# Designing a minibinder for a Halorussus DUF7344 protein

The target is a DUF7344 domain-containing protein from Halorussus, or possibly one domain of it.

Target sequence: MSLTDEGDSRSLTPDTAFDLLGDGERRRALAALREFDDAVSLDRLAEATAARLEGTTPDDVATDQCERTAAMLHHAHLPRLEDADVVSYDPMSGEVELTEVGEELDPYFEVMEEYRESVPSE

Starting binder, 69 residues: PSRVVRELRRLLKRFGRDEFRRILMEGGFSRGFANFAILVLEDAEFAEAMYQDFPEYVRRLLRVLEARA

In silico complex, binder last:
């Protein structure tokens, strides 16, 4: 009876989902993660996240912006997301992956995709 | 639009974003939750879609706002 048995990782409450989606940078990181089929490097995720914040493509994002975004993901967003079991983040490999719990955000993103307006940076 | 959404949007306009957020946080919602709620309510169609998908949580927002208003 020593299985990893806590079912909390299988369920995401609306309270938690709303909290996670309340930060514009974190919300865009989640949107970017949903587009990758496999684990993605922190740097590539940061590039995609910054591109979404700026309304441009990843190739056009300034290097210093990508670096700032990577720092925010590493220090703030990925720890919060991992605490909620939404992502798996290995700081040693630098890889990030959306979990099955993270896929429970899909209904929220489907509603948001009907509306193009982004949260203002404030 | 539904009555719940209309009333929440009315309260958001009455209080403004900062006061609305403060009331929600005092009512036990996290800052992130309050920020997302405001984002949703600033667009009537977005708010209505969220109410249809998550009615209990949208109703809870109204209960907190009405208790403090």
């Amino acid at each position: 009876m020593s299985l990893t048995d806590e079912g909390d990782s299988r369920s995401l409450t609306p309270d938690t989902a709303f909290d996670l989606l309340g930060d514009g940078e974190r919300r865009r990181a989640l949107a970017a993660l949903r587009e990758f089929d496999d684990a993605v490097s922190l740097d590539r995720l940061a590039e995609a996240t910054a591109a979404r914040l700026e309304g441009t493509t990843p190739d056009d994002v300034a290097t210093d912006q990508c670096e700032r975004t990577a720092a925010m993901l590493h220090h703030a967003h990925l720890p919060r997301l991992e605490d909620a079991d939404v992502v798996s983040y290995d700081p040693m490999s630098g890889e990030v992956e959306l979990t099955e719990v993270g896929e429970e955000l899909d209904p929220y993103f489907e509603v948001m995709e009907e509306y193009r307006e982004s949260v203002p940076s404030e | 639009p539904s009555r719940v959404v209309r009333e929440l949007r009315r309260l958001l306009k009455r209080f403004g974003r900062d006061e609305f957020r403060r009331i929600l946080m005092e009512g036990g919602f996290s800052r992130g939750f309050a920020n997302f709620a405001i984002l949703v309510l600033e667009d009537a169609e977005f708010a209505e879609a969220m109410y249809q998908d998550f009615p209990e949580y949208v109703r809870r927002l109204l209960r907190v706002l009405e208790a403090r208003a």

The site is mostly helical and draws on two stretches of the target. One supplies P14, D15, F18, D19, L21, G22 and R27, and the other P107, Y108, V111, M112, Y115 and the loop residue R116. Every structure and outcome here is computed, not measured. Each candidate is made from the best design so far and compared with it, and all replacements are in the binder.

## The hydrophobic patch and nearby loops

What does S30->H do in a loop of the starting binder, which has no reliable placement on the target? The predicted effect is negative, so the starting design stays. The binder is still unplaced with histidine there, leaving no contacts to explain the decline.

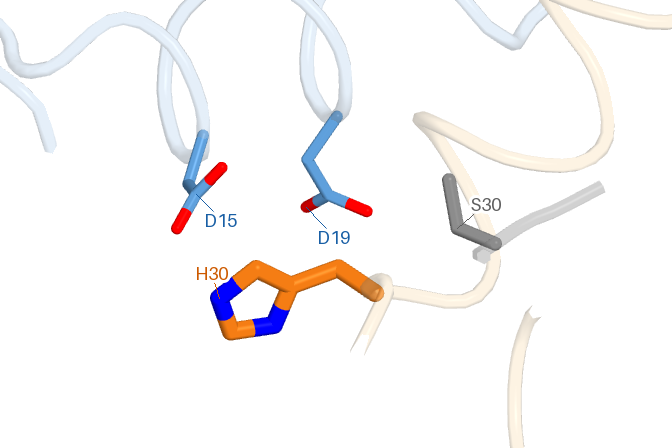
S30->H near target D15 and D19, with the old side chain gray, the new one orange and target residues blue. These views use one predicted model apiece and draw its polar contacts as dashes; the text goes by what most predictions agree on, which may be fewer bonds.

What about F46->I + F54->H, in helix 4 and the following loop, where neither phenylalanine has dependable contacts? The predicted effect is large and positive, and both replacements are carried forward. The binder now takes a definite position, with I46 against target V111, M112, Y115 and R116. H54 meets target P14, F18 and Y108 and forms a hydrogen bond to Y108. Isoleucine may fit its patch better than a broad ring, while histidine adds a polar group that phenylalanine lacks, but their contributions cannot be separated.

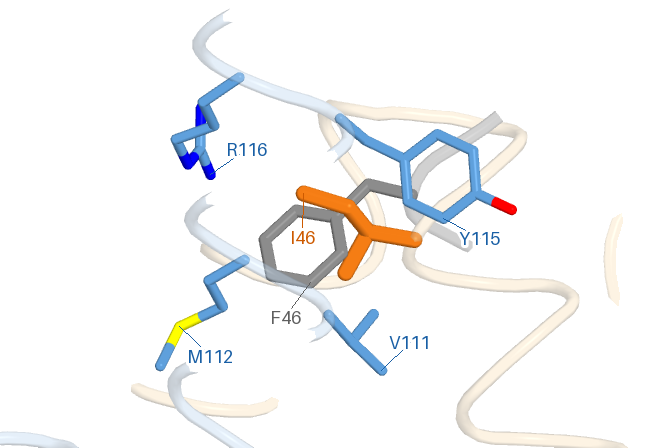
F46->I beside target V111, M112, Y115 and R116.

How does F36->L + L39->Q fare in helix 3? Binder F36 rests on target F18, L21, Y108 and M112, while L39 lies against target R27 and has a backbone hydrogen bond with R116. The predicted effect is strongly negative, and the pair is dropped. The binder can no longer be placed with confidence. Losing a ring that bridges both stretches of the site is a plausible cause, though the polar glutamine may contribute.

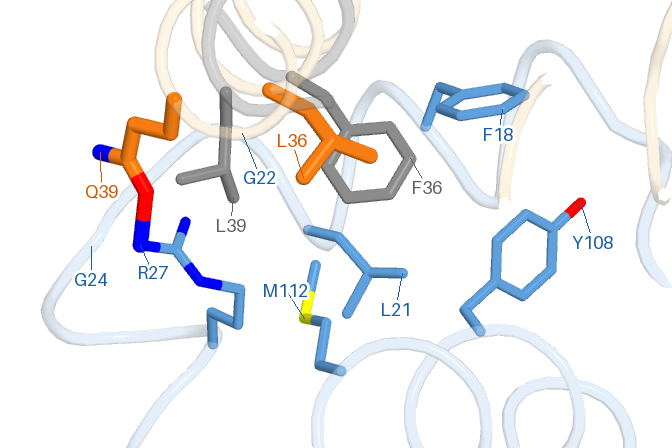
F36->L + L39->Q among target F18, L21, R27, Y108 and M112.

What follows from D53->L, at a helix 4 aspartate with no consistent target contact? The predicted effect is strongly positive, making this the best design so far. L53 settles against target P107 and Y108. Their rings offer a nonpolar surface, which probably suits leucine much better than a carboxylate that is costly to take out of water.

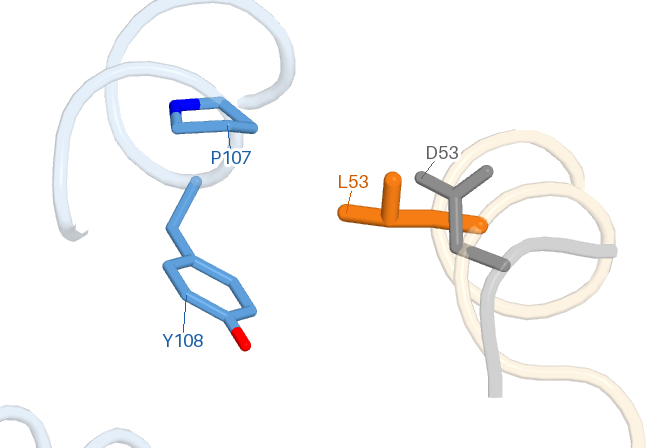
D53->L beside target P107 and Y108.

What happens with F33->A, which removes a helix 3 ring that touches target D15 and F18? Here the predicted effect is positive, and alanine is kept. A33 still touches target F18, and binder A37 and Y57 gain contact with that ring as H54 loses it. The bulky phenylalanine may have kept its neighbors from settling around F18.

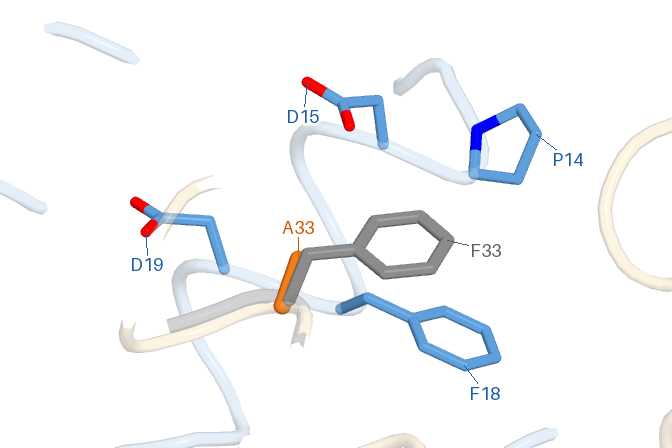
F33->A near target P14, D15, F18 and D19.

## Around target F18, M112 and Y115

Does Y57->W matter in helix 5, where tyrosine touches target P14, D15 and F18 and hydrogen bonds to D15? The predicted effect is neutral, so tyrosine stays. W57 retains the hydrogen bond and the packing with P14 and F18. Binder S30 and G32 gain contacts with target D19 and H54 regains F18, but binder A37 loses F18 and L53 loses P107. These shifts may cancel out.

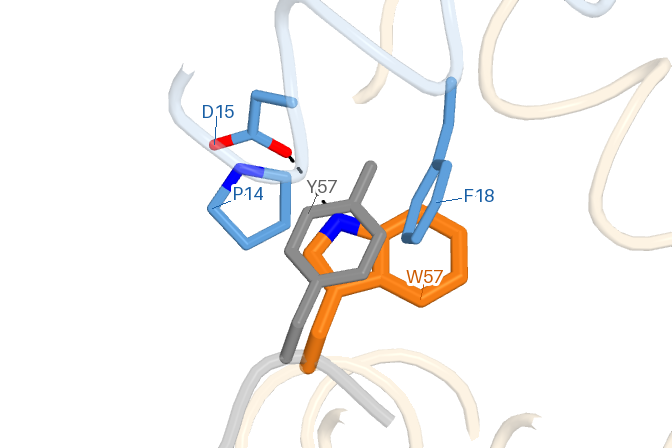
Y57->W with target P14, D15 and F18.

What comes of F36->V + Y57->E? Binder F36 now sits against target F18, L21 and M112, and Y57 against target P14, D15 and F18. A large negative effect is predicted, and neither replacement is kept. No trustworthy placement remains. Valine may be too short to fill the space of F36, and glutamate may repel target D15; either or both could be responsible.

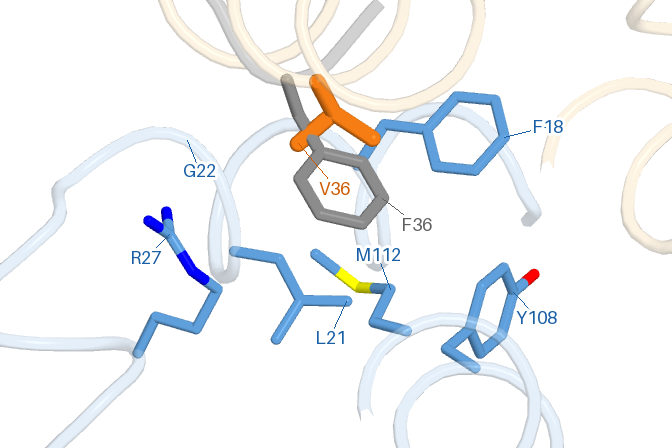
F36->V among target F18, L21, Y108 and M112.

And E42->N + I46->V? Binder E42 has no lasting target partner, whereas I46 touches target V111, M112 and Y115. The prediction is essentially unchanged, and the best design so far stands. N42 also finds no partner, and V46 packs only against Y115. A smaller branched hydrophobic residue seems adequate here despite its shorter reach.

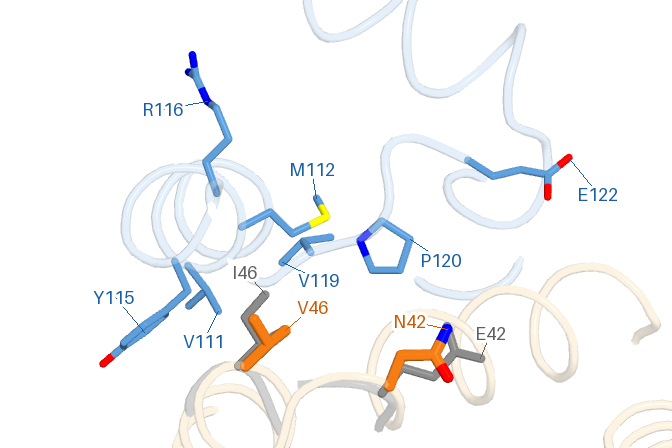
E42->N + I46->V near target V111, M112, Y115 and R116.

How does the design respond to L39->M, where leucine contacts target R27 and M112? The predicted effect is negligible, and leucine remains. M39 keeps the contact with R27, but neither it nor binder I46 packs against M112. Those particular contacts appear dispensable, perhaps because binder F36 still covers M112.

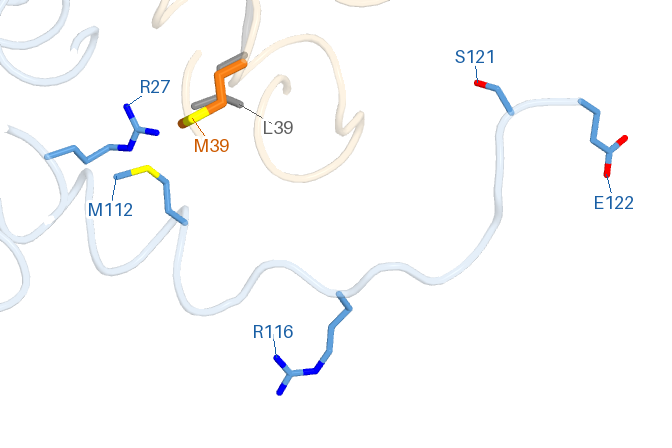
L39->M near target R27, M112 and R116.

What if Y57->T removes the ring that meets target P14, D15 and F18? The predicted effect is neutral, and threonine is not adopted. T57 touches only F18 and lacks the hydrogen bond to D15, while binder F36 gains contact with target Y108. That gain may compensate, or the tyrosine's extra contacts may simply add little.

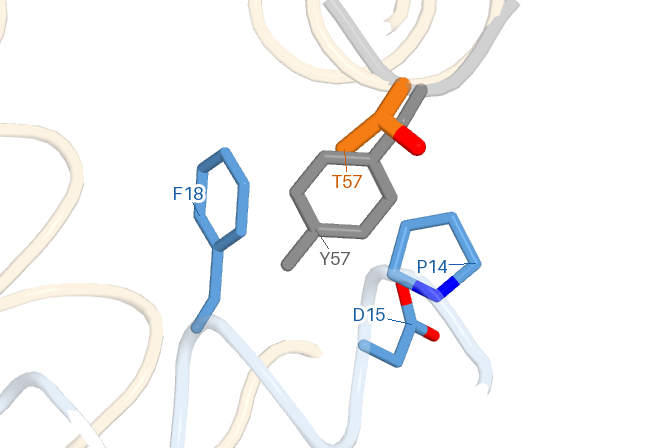
Y57->T with target P14, D15 and F18.

## The polar rim and its hydrophobic neighbors

What does F29->H + G32->N change? Binder F29, in a loop, only grazes target D15, and G32, in helix 3, brushes target F18, D19 and G22. Little changes in the prediction, so the pair is set aside. H29 stays marginal, while N32 rests on D19 and G22. Binder F36 takes over from N35 in touching G22, and Y57 loses its hydrogen bond to D15. The exchange looks roughly even.

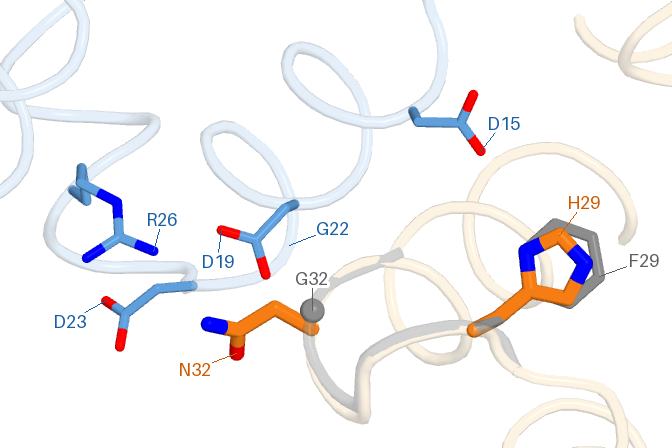
F29->H + G32->N near target D15, D19 and G22.

Does A37->S make a difference where alanine lies against target F18? The predicted effect is neutral, and alanine stays. S37 makes only glancing contact with F18, and binder Y57 loses its hydrogen bond to target D15. Serine is probably small enough to be accommodated despite its hydroxyl.

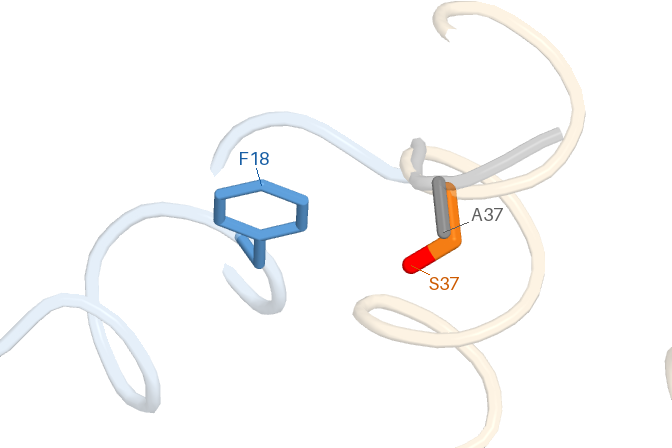
A37->S beside target F18.

How do the charges of G32->E + E45->K play out? Binder G32 skims target F18, D19 and G22, and E45 leans on target Y115. No appreciable effect is predicted, and neither is carried forward. E32 touches D19 and G22 and forms a salt bridge with target R26, but repulsion from nearby target D19 and D23 may offset it. K45 still meets Y115, suggesting that its carbon chain matters more than its charge. Binder Y57 again loses its bond to D15.

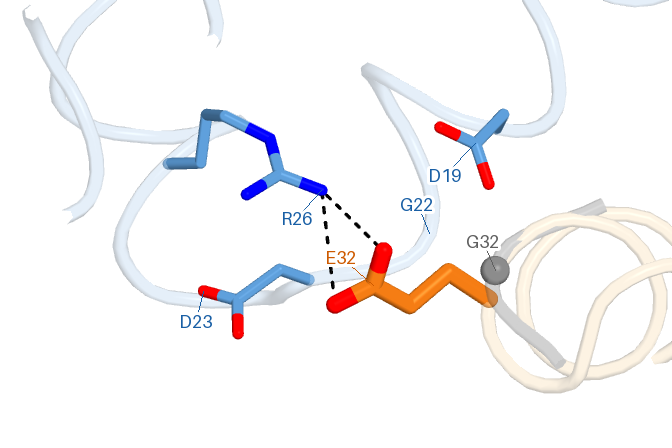
G32->E among target D19, G22, D23 and R26.

What results from Y57->I, given the tyrosine's packing with target P14, D15 and F18 and its bond to D15? The predicted effect is neutral, leaving Y57 in place. Isoleucine reaches the same residues without the hydrogen bond, while binder I46 loses contact with target V111. Nonpolar packing appears sufficient at position 57.

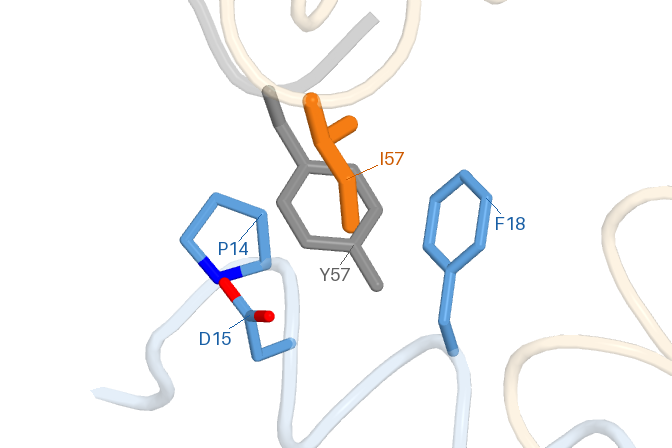
Y57->I with target P14, D15 and F18.

Where does A33->I + E42->K lead, when A33 touches target F18 and E42 has no regular contact? The candidate is predicted to be about level and is not kept. I33 reaches target D15, F18 and D19, binder A37 loses F18, and K42 stays unengaged. Position 33 seems to have room for more than alanine, so the difficulty with phenylalanine may lie in its large, rigid ring.

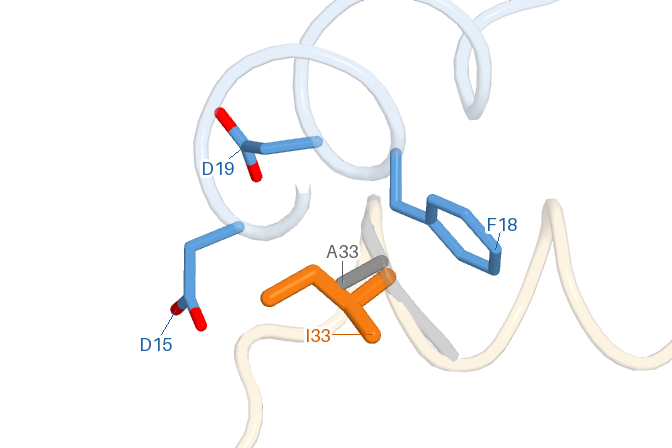
A33->I near target D15, F18 and D19.

## The flank at target R27 and Y115

What is the effect of L39->R + D43->R? Binder L39 contacts target R27 and M112, and the loop residue D43 scarcely reaches target Y115 and R116. The predicted effect is neutral, and the best design so far is retained. R39 lies against R27 despite their like charges, and R43 hydrogen bonds to the backbone of Y115. The bond may balance the repulsion, or both may count for little.

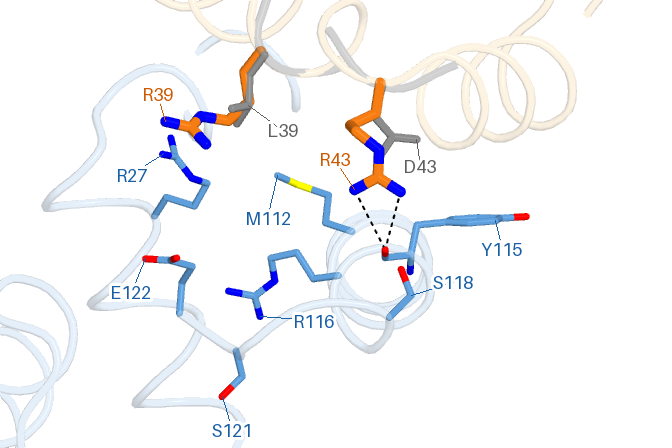
L39->R + D43->R near target R27, M112, Y115 and R116.

How does F29->H + I46->V compare, with F29 at the fringe of target D15 and I46 on target V111, M112 and Y115? The predicted effect is negligible, and neither is adopted. H29 remains peripheral, V46 holds V111 and Y115, and binder Y57 loses its hydrogen bond to D15. Valine again seems to preserve enough of the hydrophobic contact.

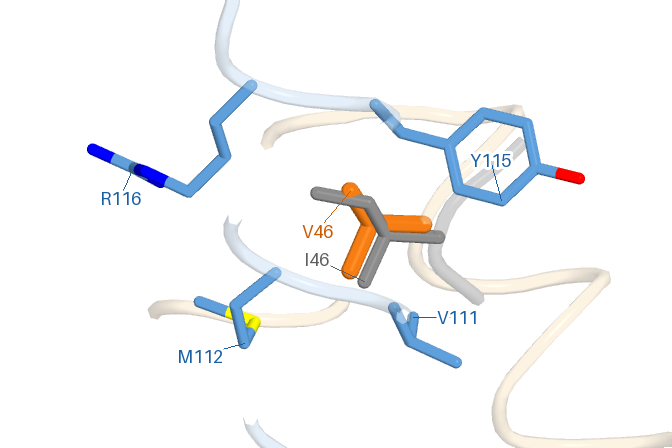
I46->V beside target V111, M112, Y115 and R116.

## The interface as a whole

The best design overall carries F33->A + F46->I + D53->L + F54->H. It is predicted to be far better than the start, with a confidently modelled interface.

Final sequence: PSRVVRELRRLLKRFGRDEFRRILMEGGFSRGAANFAILVLEDAEIAEAMYQLHPEYVRRLLRVLEARA

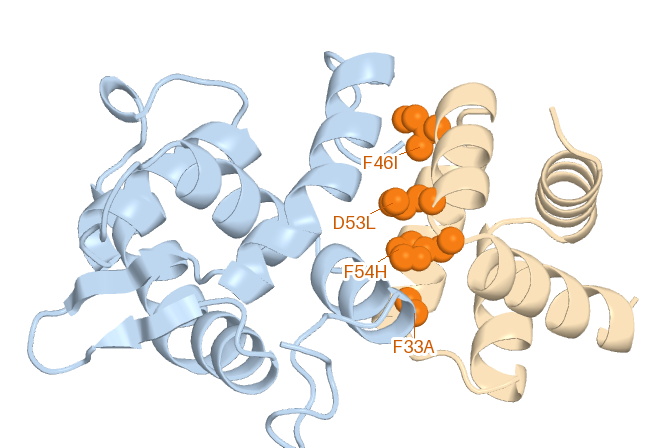
The final complex, with the target pale blue, the binder pale orange and side chains that differ from the start as orange spheres.

The predictions favor a binder that covers the nonpolar surface formed by target F18, L21, P107, Y108, V111, M112 and Y115. The clearest single preference is leucine over aspartate at binder position 53, facing target P107 and Y108. Binder I46 and H54 are favored as a pair, providing a branched hydrophobic side chain at target Y115 and a hydrogen-bonding ring at target Y108; valine also serves at 46. Binder F36 spans target F18, L21 and M112 and looks worth preserving, since both candidates that shrink it lose their placement, although each carries a second replacement.

Beside target F18, the predictions favor alanine over phenylalanine at binder position 33 and tolerate isoleucine. Position 37 accepts alanine or serine, and 57 accepts tyrosine, tryptophan, threonine or isoleucine, with no need for a hydrogen bond to target D15. The replacements tried at binder positions 29, 32, 42, 43 and 45 bring no net gain, even with a new salt bridge or hydrogen bond. The choices to avoid are aspartate at 53, phenylalanine at 33, phenylalanines at both 46 and 54, and a smaller residue at 36 combined with glutamine at 39 or glutamate at 57.